# A nanobody interface on the helices of an acyl carrier protein

The binding site on this acyl carrier protein, from an unclassified Pantoea, mixes nonpolar and charged groups on a largely helical surface. A binder has to cover exposed methionine, isoleucine, phenylalanine and alanine side chains while accommodating the lysine, arginine and acidic residues around them. The binder here is a nanobody (VHH).

Target sequence: MKIINQEIKQIIATVLDTPAAGIEDNHSLVWDLHADSMNLTEIVCHLEGRFDIAIVNREVGADPTVASLSAIVAQRIASKAQDEAVR

Starting nanobody: QVQLVESGGGLVQAGGSLRLSCAASGYTSKIRLIGWFRQAPGKEREGVAAMLLSNGYKLYADSVKGRFTISRDKGKNTVYLQMDSLKPEDTATYYCAALLLGPDGGPAEHWGQGTQVTVSS

Computed backbone of the complex, before any changes:
């Protein structure tokens, strides 16, 4: 869903102090956007808090892209909702 | 079997206001995210505003921050988009959309039919 992707770009932009408009889906956070390990930890922490989800480090991997993070976030949002109304 | 119904679109002069409504019905307990998207002729569809239903967190596109406000009625899957200080560039078809768990265990999107917003100068 595009709104998730847009929010992820905004979080990345804020953490890395770079314009969100220059962030593309195929960008590597490490190689294209120059995130270090502290930046990645902060970005994931913001995503977890923002979307009320848990993100497993091995899912993220060593070289996440904007697109791969978006897919992880969308999956975790959708999966978390399935249990709230039905036990 | 989620159904989304938009209302409130129309023609307004620049600087004016409109309020859009999106009523979600059916198996709405599965909805995790609901919001507004728009598409102008010749442009890609973009997210405008959305709300995460678990905690009420609100998402806005930079282009509408401070002018548009998303809200919902108490405890229900009905959302509103208050659009103030409208500009001609806000002219678009506005869609309500929801994110929920699909039958294959992955994310699924449901979309309304859209409502036209036209802002004249």
């Amino acid at each position: 869903m595009k709104i998730i992707n847009q929010e992820i770009k905004q979080i990345i932009a804020t953490v890395l102090d770079t314009p969100a408009a220059g962030i593309e889906d195929n960008h590597s956070l490490v190689w294209d956007l120059h995130a270090d390990s502290m930046n990645l930890t902060e970005i994931v922490c913001h995503l977890e808090g923002r979307f009320d989800i848990a993100i497993v480090n091995r899912e993220v991997g060593a070289d996440p892209t904007v697109a791969s993070l978006s897919a992880i976030v969308a999956q975790r949002i959708a999966s978390k909702a399935q249990d709230e109304a039905v036990r | 079997q989620v159904q989304l119904v938009e209302s409130g679109g129309g023609l307004v002069q620049a600087g004016g206001s409109l309020r859009l409504s999106c009523a979600a019905s059916g198996y709405t307990s599965k909805i995790r995210l609901i919001g507004w998207f728009r598409q102008a002729p010749g442009k890609e569809r973009e997210g405008v505003a959305a709300m995460l239903l678990s905690n009420g967190y609100k998402l806005y596109a930079d282009s509408v921050k401070g002018r548009f406000t998303i809200s919902r009625d108490k405890g229900k899957n009905t959302v509103y988009l208050q659009m103030d200080s409208l500009k001609p560039e806000d002219t678009a078809t506005y869609y309500c959309a929801a994110l929920l768990l699909g039958p294959d265990g992955g994310p699924a999107e449901h979309w309304g039919q859209g409502t036209q917003v036209t802002v004249s100068s």

Residues are numbered sequentially along each chain, without an antibody numbering scheme. All structures and effects on binding are computed, so they are plausible estimates and have not been measured. Each mutant is compared with the parent sequence, meaning the best design up to that point. Mutations are always in the nanobody.

## The CDR loops around the target's last helix

K30R exchanges one basic side chain for another in CDR1, where Lys30 has no persistent contact with the target. Predicted binding is essentially unchanged. Arg30 also finds no steady partner, which probably explains the indifference, although the nanobody's Ser54 now touches target Lys80. The mutation is not retained.

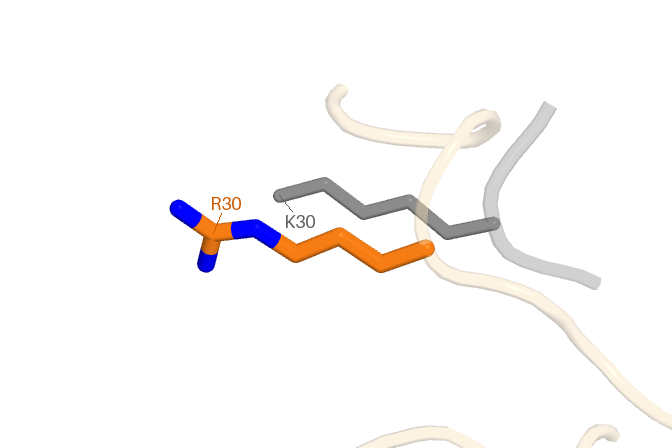
K30R is shown with the old side chain in gray and the new one in orange; target residues, blue in the close-ups, are too distant to appear here. Dashes in these pictures mark polar contacts in a single prediction; the discussion ignores those that don't recur across predictions.

G106S/P107A alters adjacent CDR3 residues: Gly106 grazes target Gln75, and Pro107 rests on Ala74 and Gln75. The mutant is computed to be on a par with the parent sequence, which stays in place. Ser106 remains marginal, while Ala107 keeps the Ala74 contact and forms a backbone hydrogen bond to Gln75. The nanobody's Leu99 also reaches Ala74. Small side chains seem able to preserve this loop's fit.

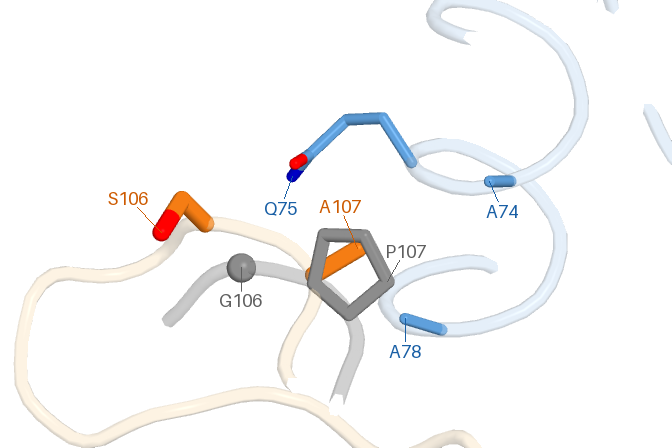
G106S/P107A is shown beside target Ala74, Gln75 and Ala78.

In CDR2, L52I replaces a leucine that lies against target Phe51 and Ile77. The modelled interface neither improves nor deteriorates, and Leu52 stays. Isoleucine keeps Phe51 but loses Ile77. Elsewhere, the nanobody's Lys30 meets Ala85, Asn55 hydrogen-bonds to the Arg50 backbone, and Tyr57 hydrogen-bonds to Glu7. These additions may offset the lost packing.

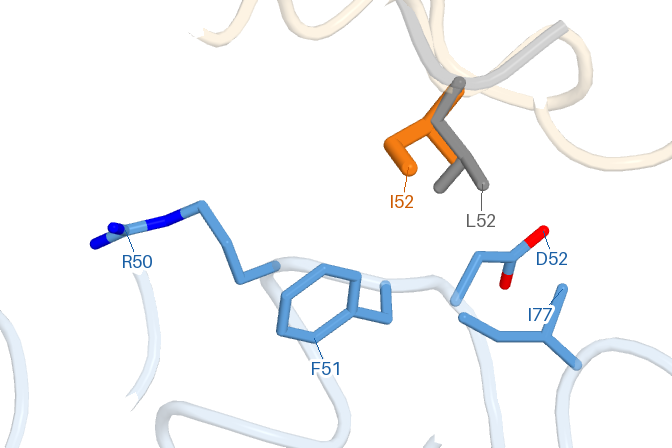
L52I is shown with target Arg50, Phe51, Asp52 and Ile77.

L101W/E109W places tryptophans in CDR3. Leu101 contacts target Ala78 and Gln82, while Glu109 lies against Met1 and hydrogen-bonds to its backbone. The result is a large predicted loss, and the pair is discarded. No reliable binding geometry emerges, so new contacts cannot be assigned. The bulky indole rings may not fit, but neither mutation can be blamed individually.

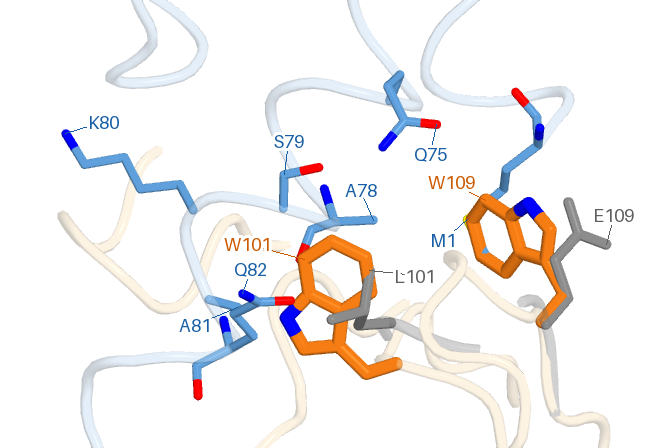
L101W/E109W is overlaid on the parent's pose, near target Met1, Ala78 and Gln82.

K30R/E109T combines the exchange at the noncontacting Lys30 with replacement of Glu109, the partner of target Met1. This has no appreciable computed effect and is not adopted. Arg30 again lacks a partner, and Thr109 only brushes Met1. The nanobody's Phe37 loses Ile3, while Tyr57 gains a hydrogen bond to Glu7. The hydrogen bond from Glu109 thus appears dispensable.

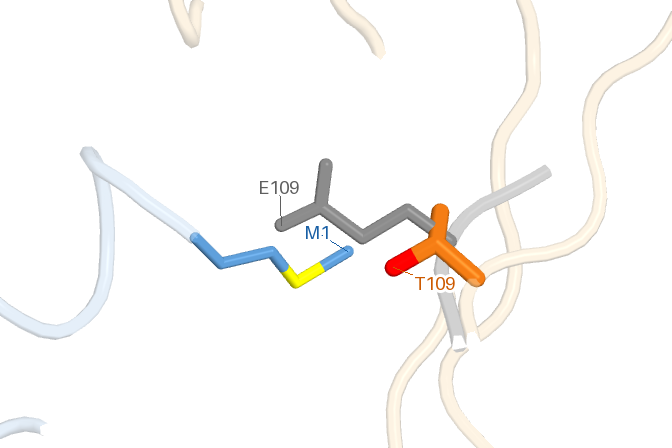
The E109T mutation is shown next to target Met1.

L52V shortens the CDR2 leucine that touches target Phe51 and Ile77. The modelled interface improves, and this mutant becomes the parent sequence. Val52 keeps only Phe51, but the nanobody's Leu33 now reaches Ile77. Its Arg32 forms a salt bridge with Asp52, while also approaching the like-charged Lys80. Isoleucine is also β-branched and gives no predicted gain, so valine's smaller size probably matters, perhaps by letting CDR1 settle closer.

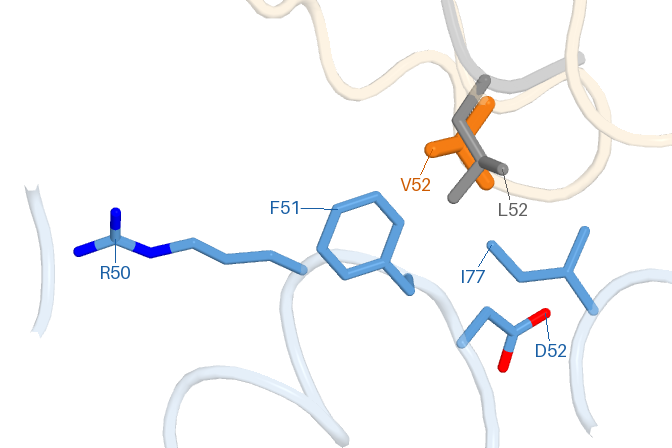
L52V is shown with target Arg50, Phe51, Asp52 and Ile77.

S29D/L101P changes Ser29, a CDR1 residue with no stable target contact, and Leu101, which lies on target Ala78 and Gln82. The combination is computed to be favorable, and both mutations are carried forward. Asp29 has no steady partner, and Pro101 only skims Ala78. The nanobody's Asn55 gains contact with Asp52 and Pro107 with Ala78, whereas Leu33 leaves Ile77, and Arg32 loses its salt bridge and its Lys80 contact. Proline may stiffen CDR3, but the contacts offer no clear explanation, and neither mutation is tested alone.

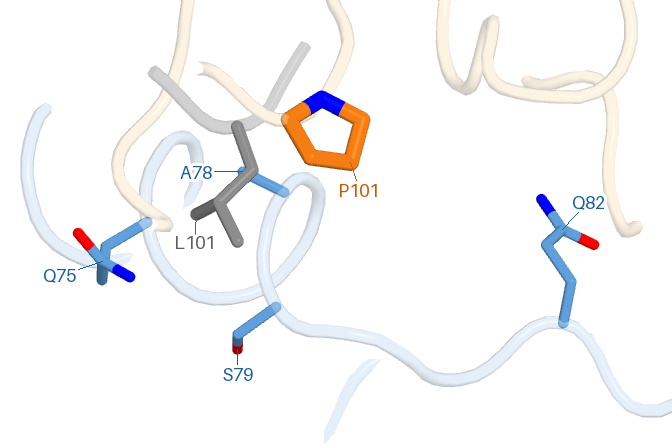
The L101P mutation is shown with target Gln75, Ala78, Ser79 and Gln82.

G106L adds a branched side chain where Gly106 makes only glancing contact with target Gln75 and Ala78. The mutant is a much poorer predicted binder, so glycine stays. Leu106 touches the same residues just as lightly, and contacts alone do not account for the result. Since serine is tolerated here alongside P107A, leucine's bulk may disturb the shape of the loop.

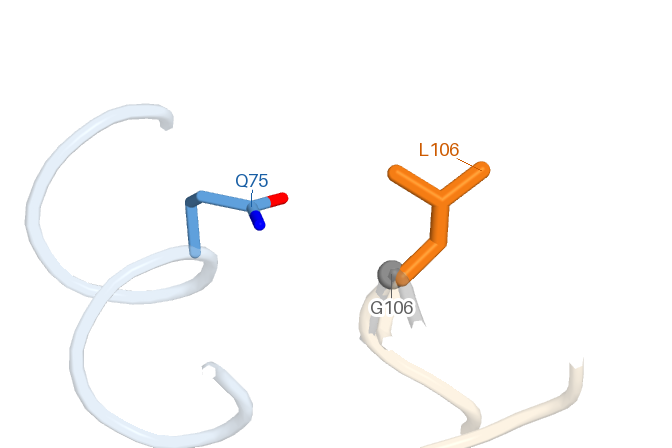
G106L is shown beside target Gln75.

## The nonpolar patch at Met1, Ile3 and Phe51

L59H puts an imidazole in place of the CDR2 leucine that contacts target Ile3, Glu7 and Phe51. The modelled interface deteriorates sharply, and the mutation is rejected. The complex cannot be placed with confidence. A polar, flat ring is probably a poor substitute for an aliphatic side chain that covers isoleucine and phenylalanine.

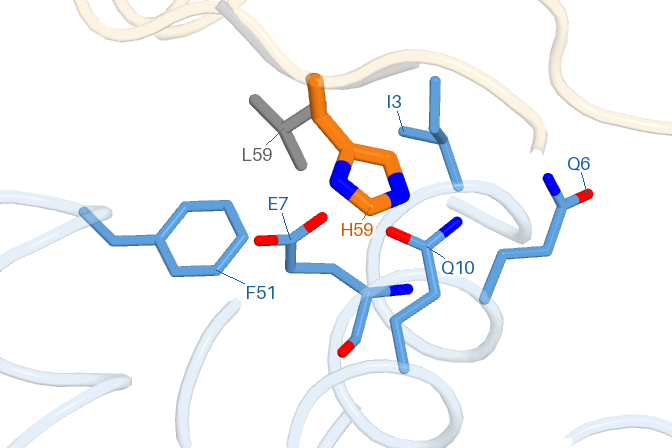
L59H is overlaid on the parent's pose, among target Ile3, Gln6, Glu7, Gln10 and Phe51.

L33R/P101A replaces Leu33 of CDR1, which sits against target Met1 and Ile4, and Pro101, which lightly touches Ala78. A large predicted loss follows, and the parent sequence is kept. The mutant has no dependable docked structure. Burying arginine's charge among nonpolar groups is a plausible cause, though removal of the proline may contribute.

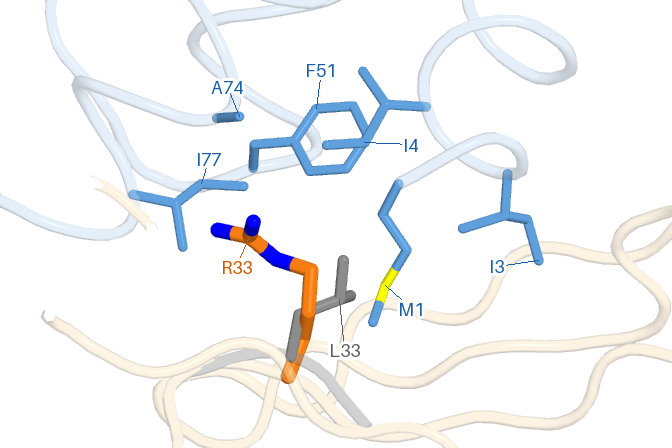
The L33R mutation is overlaid on the parent's pose, with target Met1, Ile3, Ile4, Phe51 and Ile77.

## The alanine-rich helix face and the Arg50 edge

P107M replaces the CDR3 proline lying across target Ala74, Gln75 and Ala78. This is computed to be strongly unfavorable and is dropped. The binding mode becomes uncertain. Alanine is accepted here in G106S/P107A, so methionine's length is a likelier problem than the loss of the ring alone.

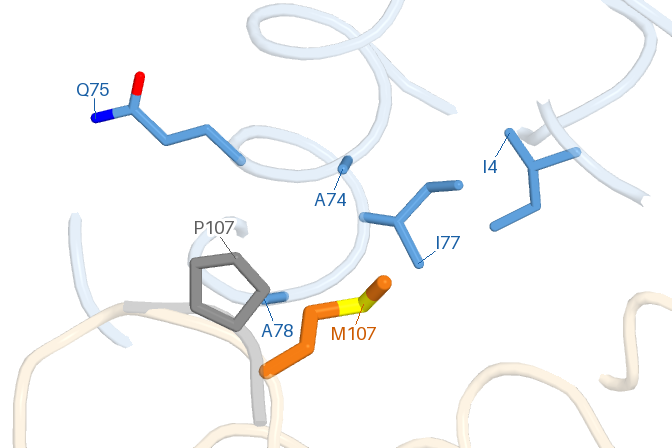
P107M is shown with target Ile4, Ala74, Gln75, Ile77 and Ala78.

L99Y/P101F introduces aromatic rings in CDR3, at Leu99, which contacts target Met1 and Ile77, and at Pro101, at the edge of Ala78. The mutant is a far poorer predicted binder and is set aside. It yields no trustworthy arrangement of the chains. Crowding against the helix could be responsible, but the effects of the mutations cannot be separated.

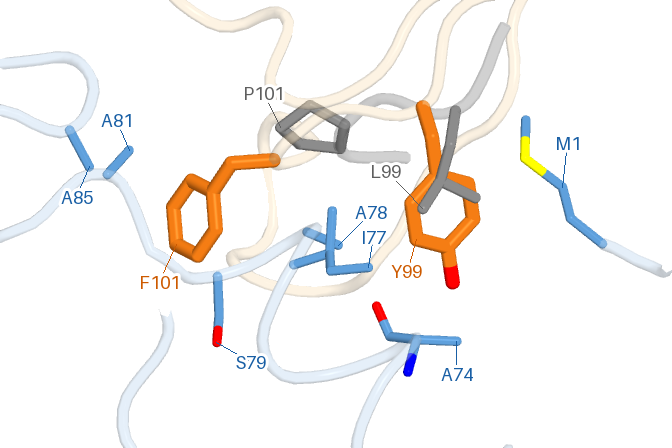
L99Y/P101F is shown with target Met1, Ala74, Ile77, Ala78 and Ala81.

Y57F removes the hydroxyl from a CDR2 tyrosine that, in this parent sequence, hydrogen-bonds to target Glu7 and leans on Arg50. Predicted binding holds level, and tyrosine is retained. Phe57 keeps the Arg50 contact without the hydrogen bond. That bond probably adds little, as is common where water competes for the same groups.

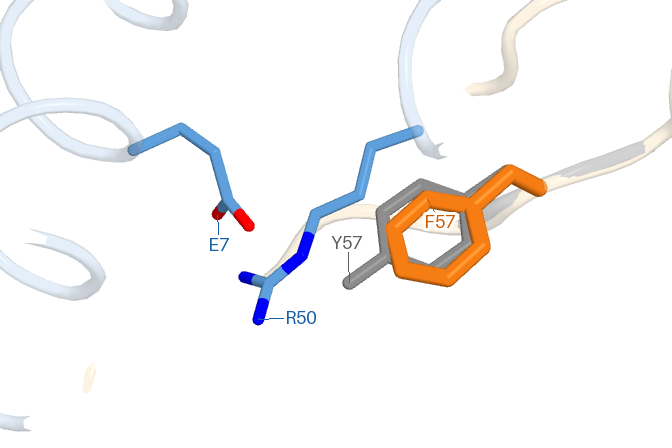
Y57F is shown with target Glu7 and Arg50.

P107H substitutes histidine for the proline that covers target Ala74, Gln75 and Ala78. The modelled interface deteriorates severely, so Pro107 remains. His107 makes only slight contact with these residues. Its larger ring may prevent the loop from lying snugly on the helix.

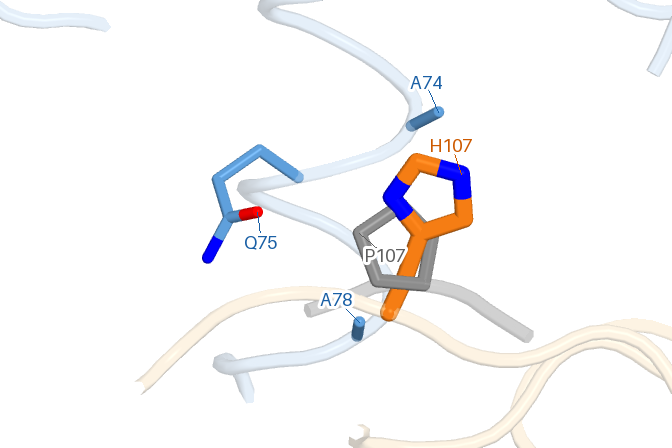
P107H is shown with target Ala74, Gln75 and Ala78.

R32G removes a CDR1 side chain that rests on target Ile77 and hydrogen-bonds to its backbone. There is a predicted gain, and the mutant becomes the parent sequence. Gly32 merely brushes Ile77 and Ala81, but the neighboring Leu33 trades Ile4 for Phe51 and Ile77. The nanobody's Pro107 loses Ala78. Removing the arginine may let Leu33 seat better in the nonpolar patch, and it may also relieve repulsion from target Lys80.

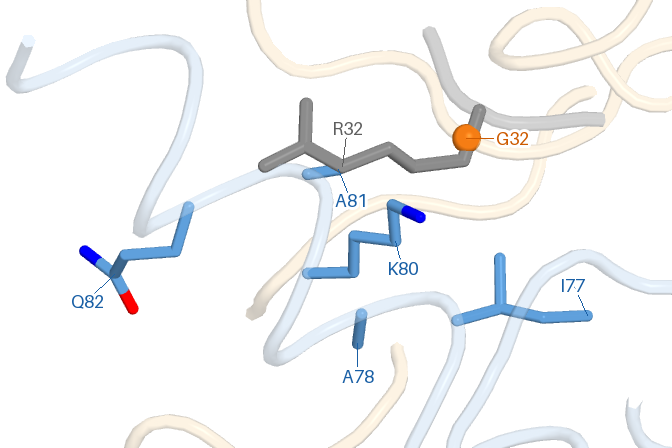
R32G is shown with target Ile77, Ala78, Lys80, Ala81 and Gln82.

P107K places a long cationic side chain at Pro107, which now contacts target Ala74 and Gln75. The mutation is computed to be unfavorable and is not kept. Lys107 retains only Ala74. The nanobody's Leu33 shifts from Phe51 to Ile4, Pro101 moves from Ala78 to Ala81, and Asn55 loses its hydrogen bond to the Gly49 backbone, while Asp62 gains one to Gln10. These scattered changes suggest that the longer side chain displaces the binder.

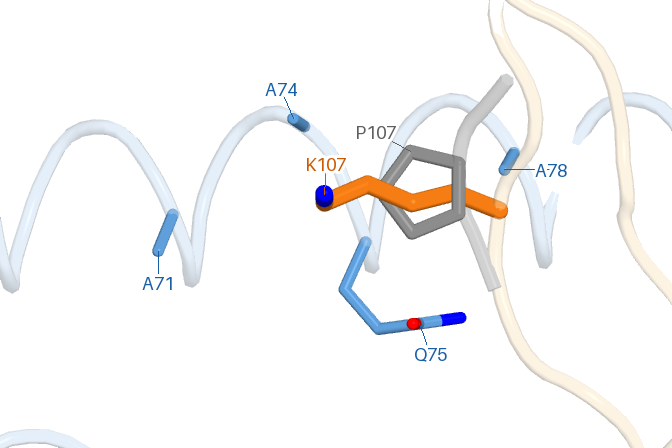
P107K is shown with target Ala71, Ala74, Gln75 and Ala78.

Y57V replaces the CDR2 aromatic ring next to target Arg50 with a small aliphatic group. The mutant is a comparable predicted binder, and the parent sequence stands. Val57 still contacts Arg50, although the nanobody's Ser54 loses its packing against Asp52, and Asn55 its hydrogen bond to the Gly49 backbone. Modest nonpolar contact appears sufficient at this position.

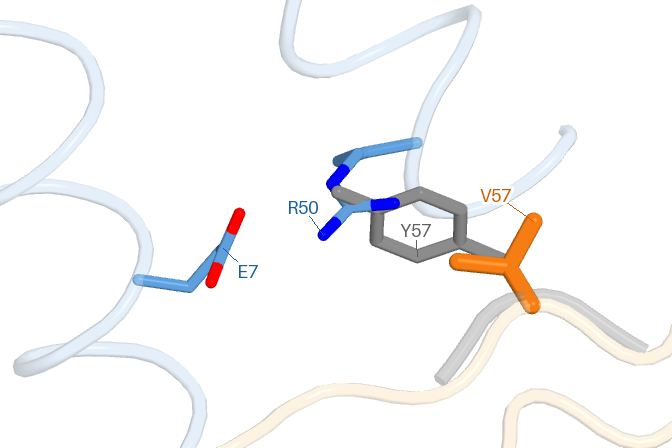
Y57V is shown with target Glu7 and Arg50.

G32F puts a phenyl ring at the CDR1 glycine that just reaches target Ile77 and Ala81. The predicted loss is large, and Gly32 is kept. No well-defined complex is obtained. Whereas a flexible arginine can bend aside, the rigid ring may collide with the helix.

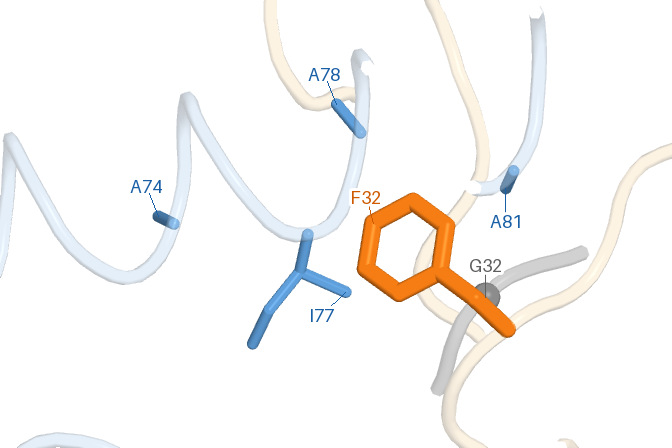
G32F is shown with target Ala74, Ile77, Ala78 and Ala81.

## The resulting interface

The best design carries S29D/R32G/L52V/L101P. It is a much better predicted binder than the starting nanobody, and its interface is modelled with confidence.

Final nanobody: QVQLVESGGGLVQAGGSLRLSCAASGYTDKIGLIGWFRQAPGKEREGVAAMVLSNGYKLYADSVKGRFTISRDKGKNTVYLQMDSLKPEDTATYYCAALLPGPDGGPAEHWGQGTQVTVSS

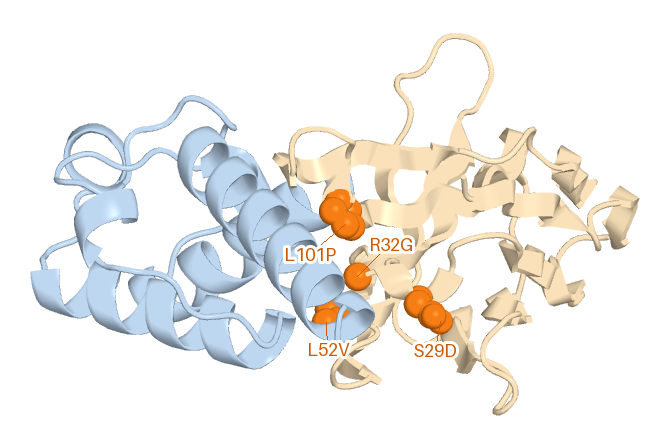
The whole final complex shows the target in pale blue and the nanobody in pale orange, with side chains that differ from the start as orange spheres.

The predictions favor aliphatic side chains over the target's Met1, Ile3, Phe51 and Ile77. The nanobody supplies Leu33, Val52, Leu59 and Leu99, supported by Phe37 and Ala50. Valine suits position 52 better than leucine or isoleucine. Polar or charged replacements in this patch are best avoided, with direct evidence at position 59 and only a paired mutation at position 33.

Along the target helix from Ala74 to Gln82, the predictions favor compact nanobody residues: glycine at 32 and 106, and proline at 107 and 101, though the last is supported only together with Asp29. The small alanines make this face look open to added bulk, yet phenylalanine at 32, leucine at 106, and methionine, histidine or lysine at 107 all give predicted losses. So do the paired aromatic mutations in CDR3.

Polar contacts line the rim. The nanobody's Glu44 pairs with target Lys2, Ser54 hydrogen-bonds to Asp52, Asn55 to the Gly49 and Arg50 backbone, and Tyr60 and Lys65 to Gln10. These positions are not mutated, so their importance is untested. Position 57 accepts phenylalanine or valine, position 109 threonine, and position 30 arginine, all without predicted gain. Overall, the predictions favor a close nonpolar fit, with small residues facing the helix, over added side-chain bulk.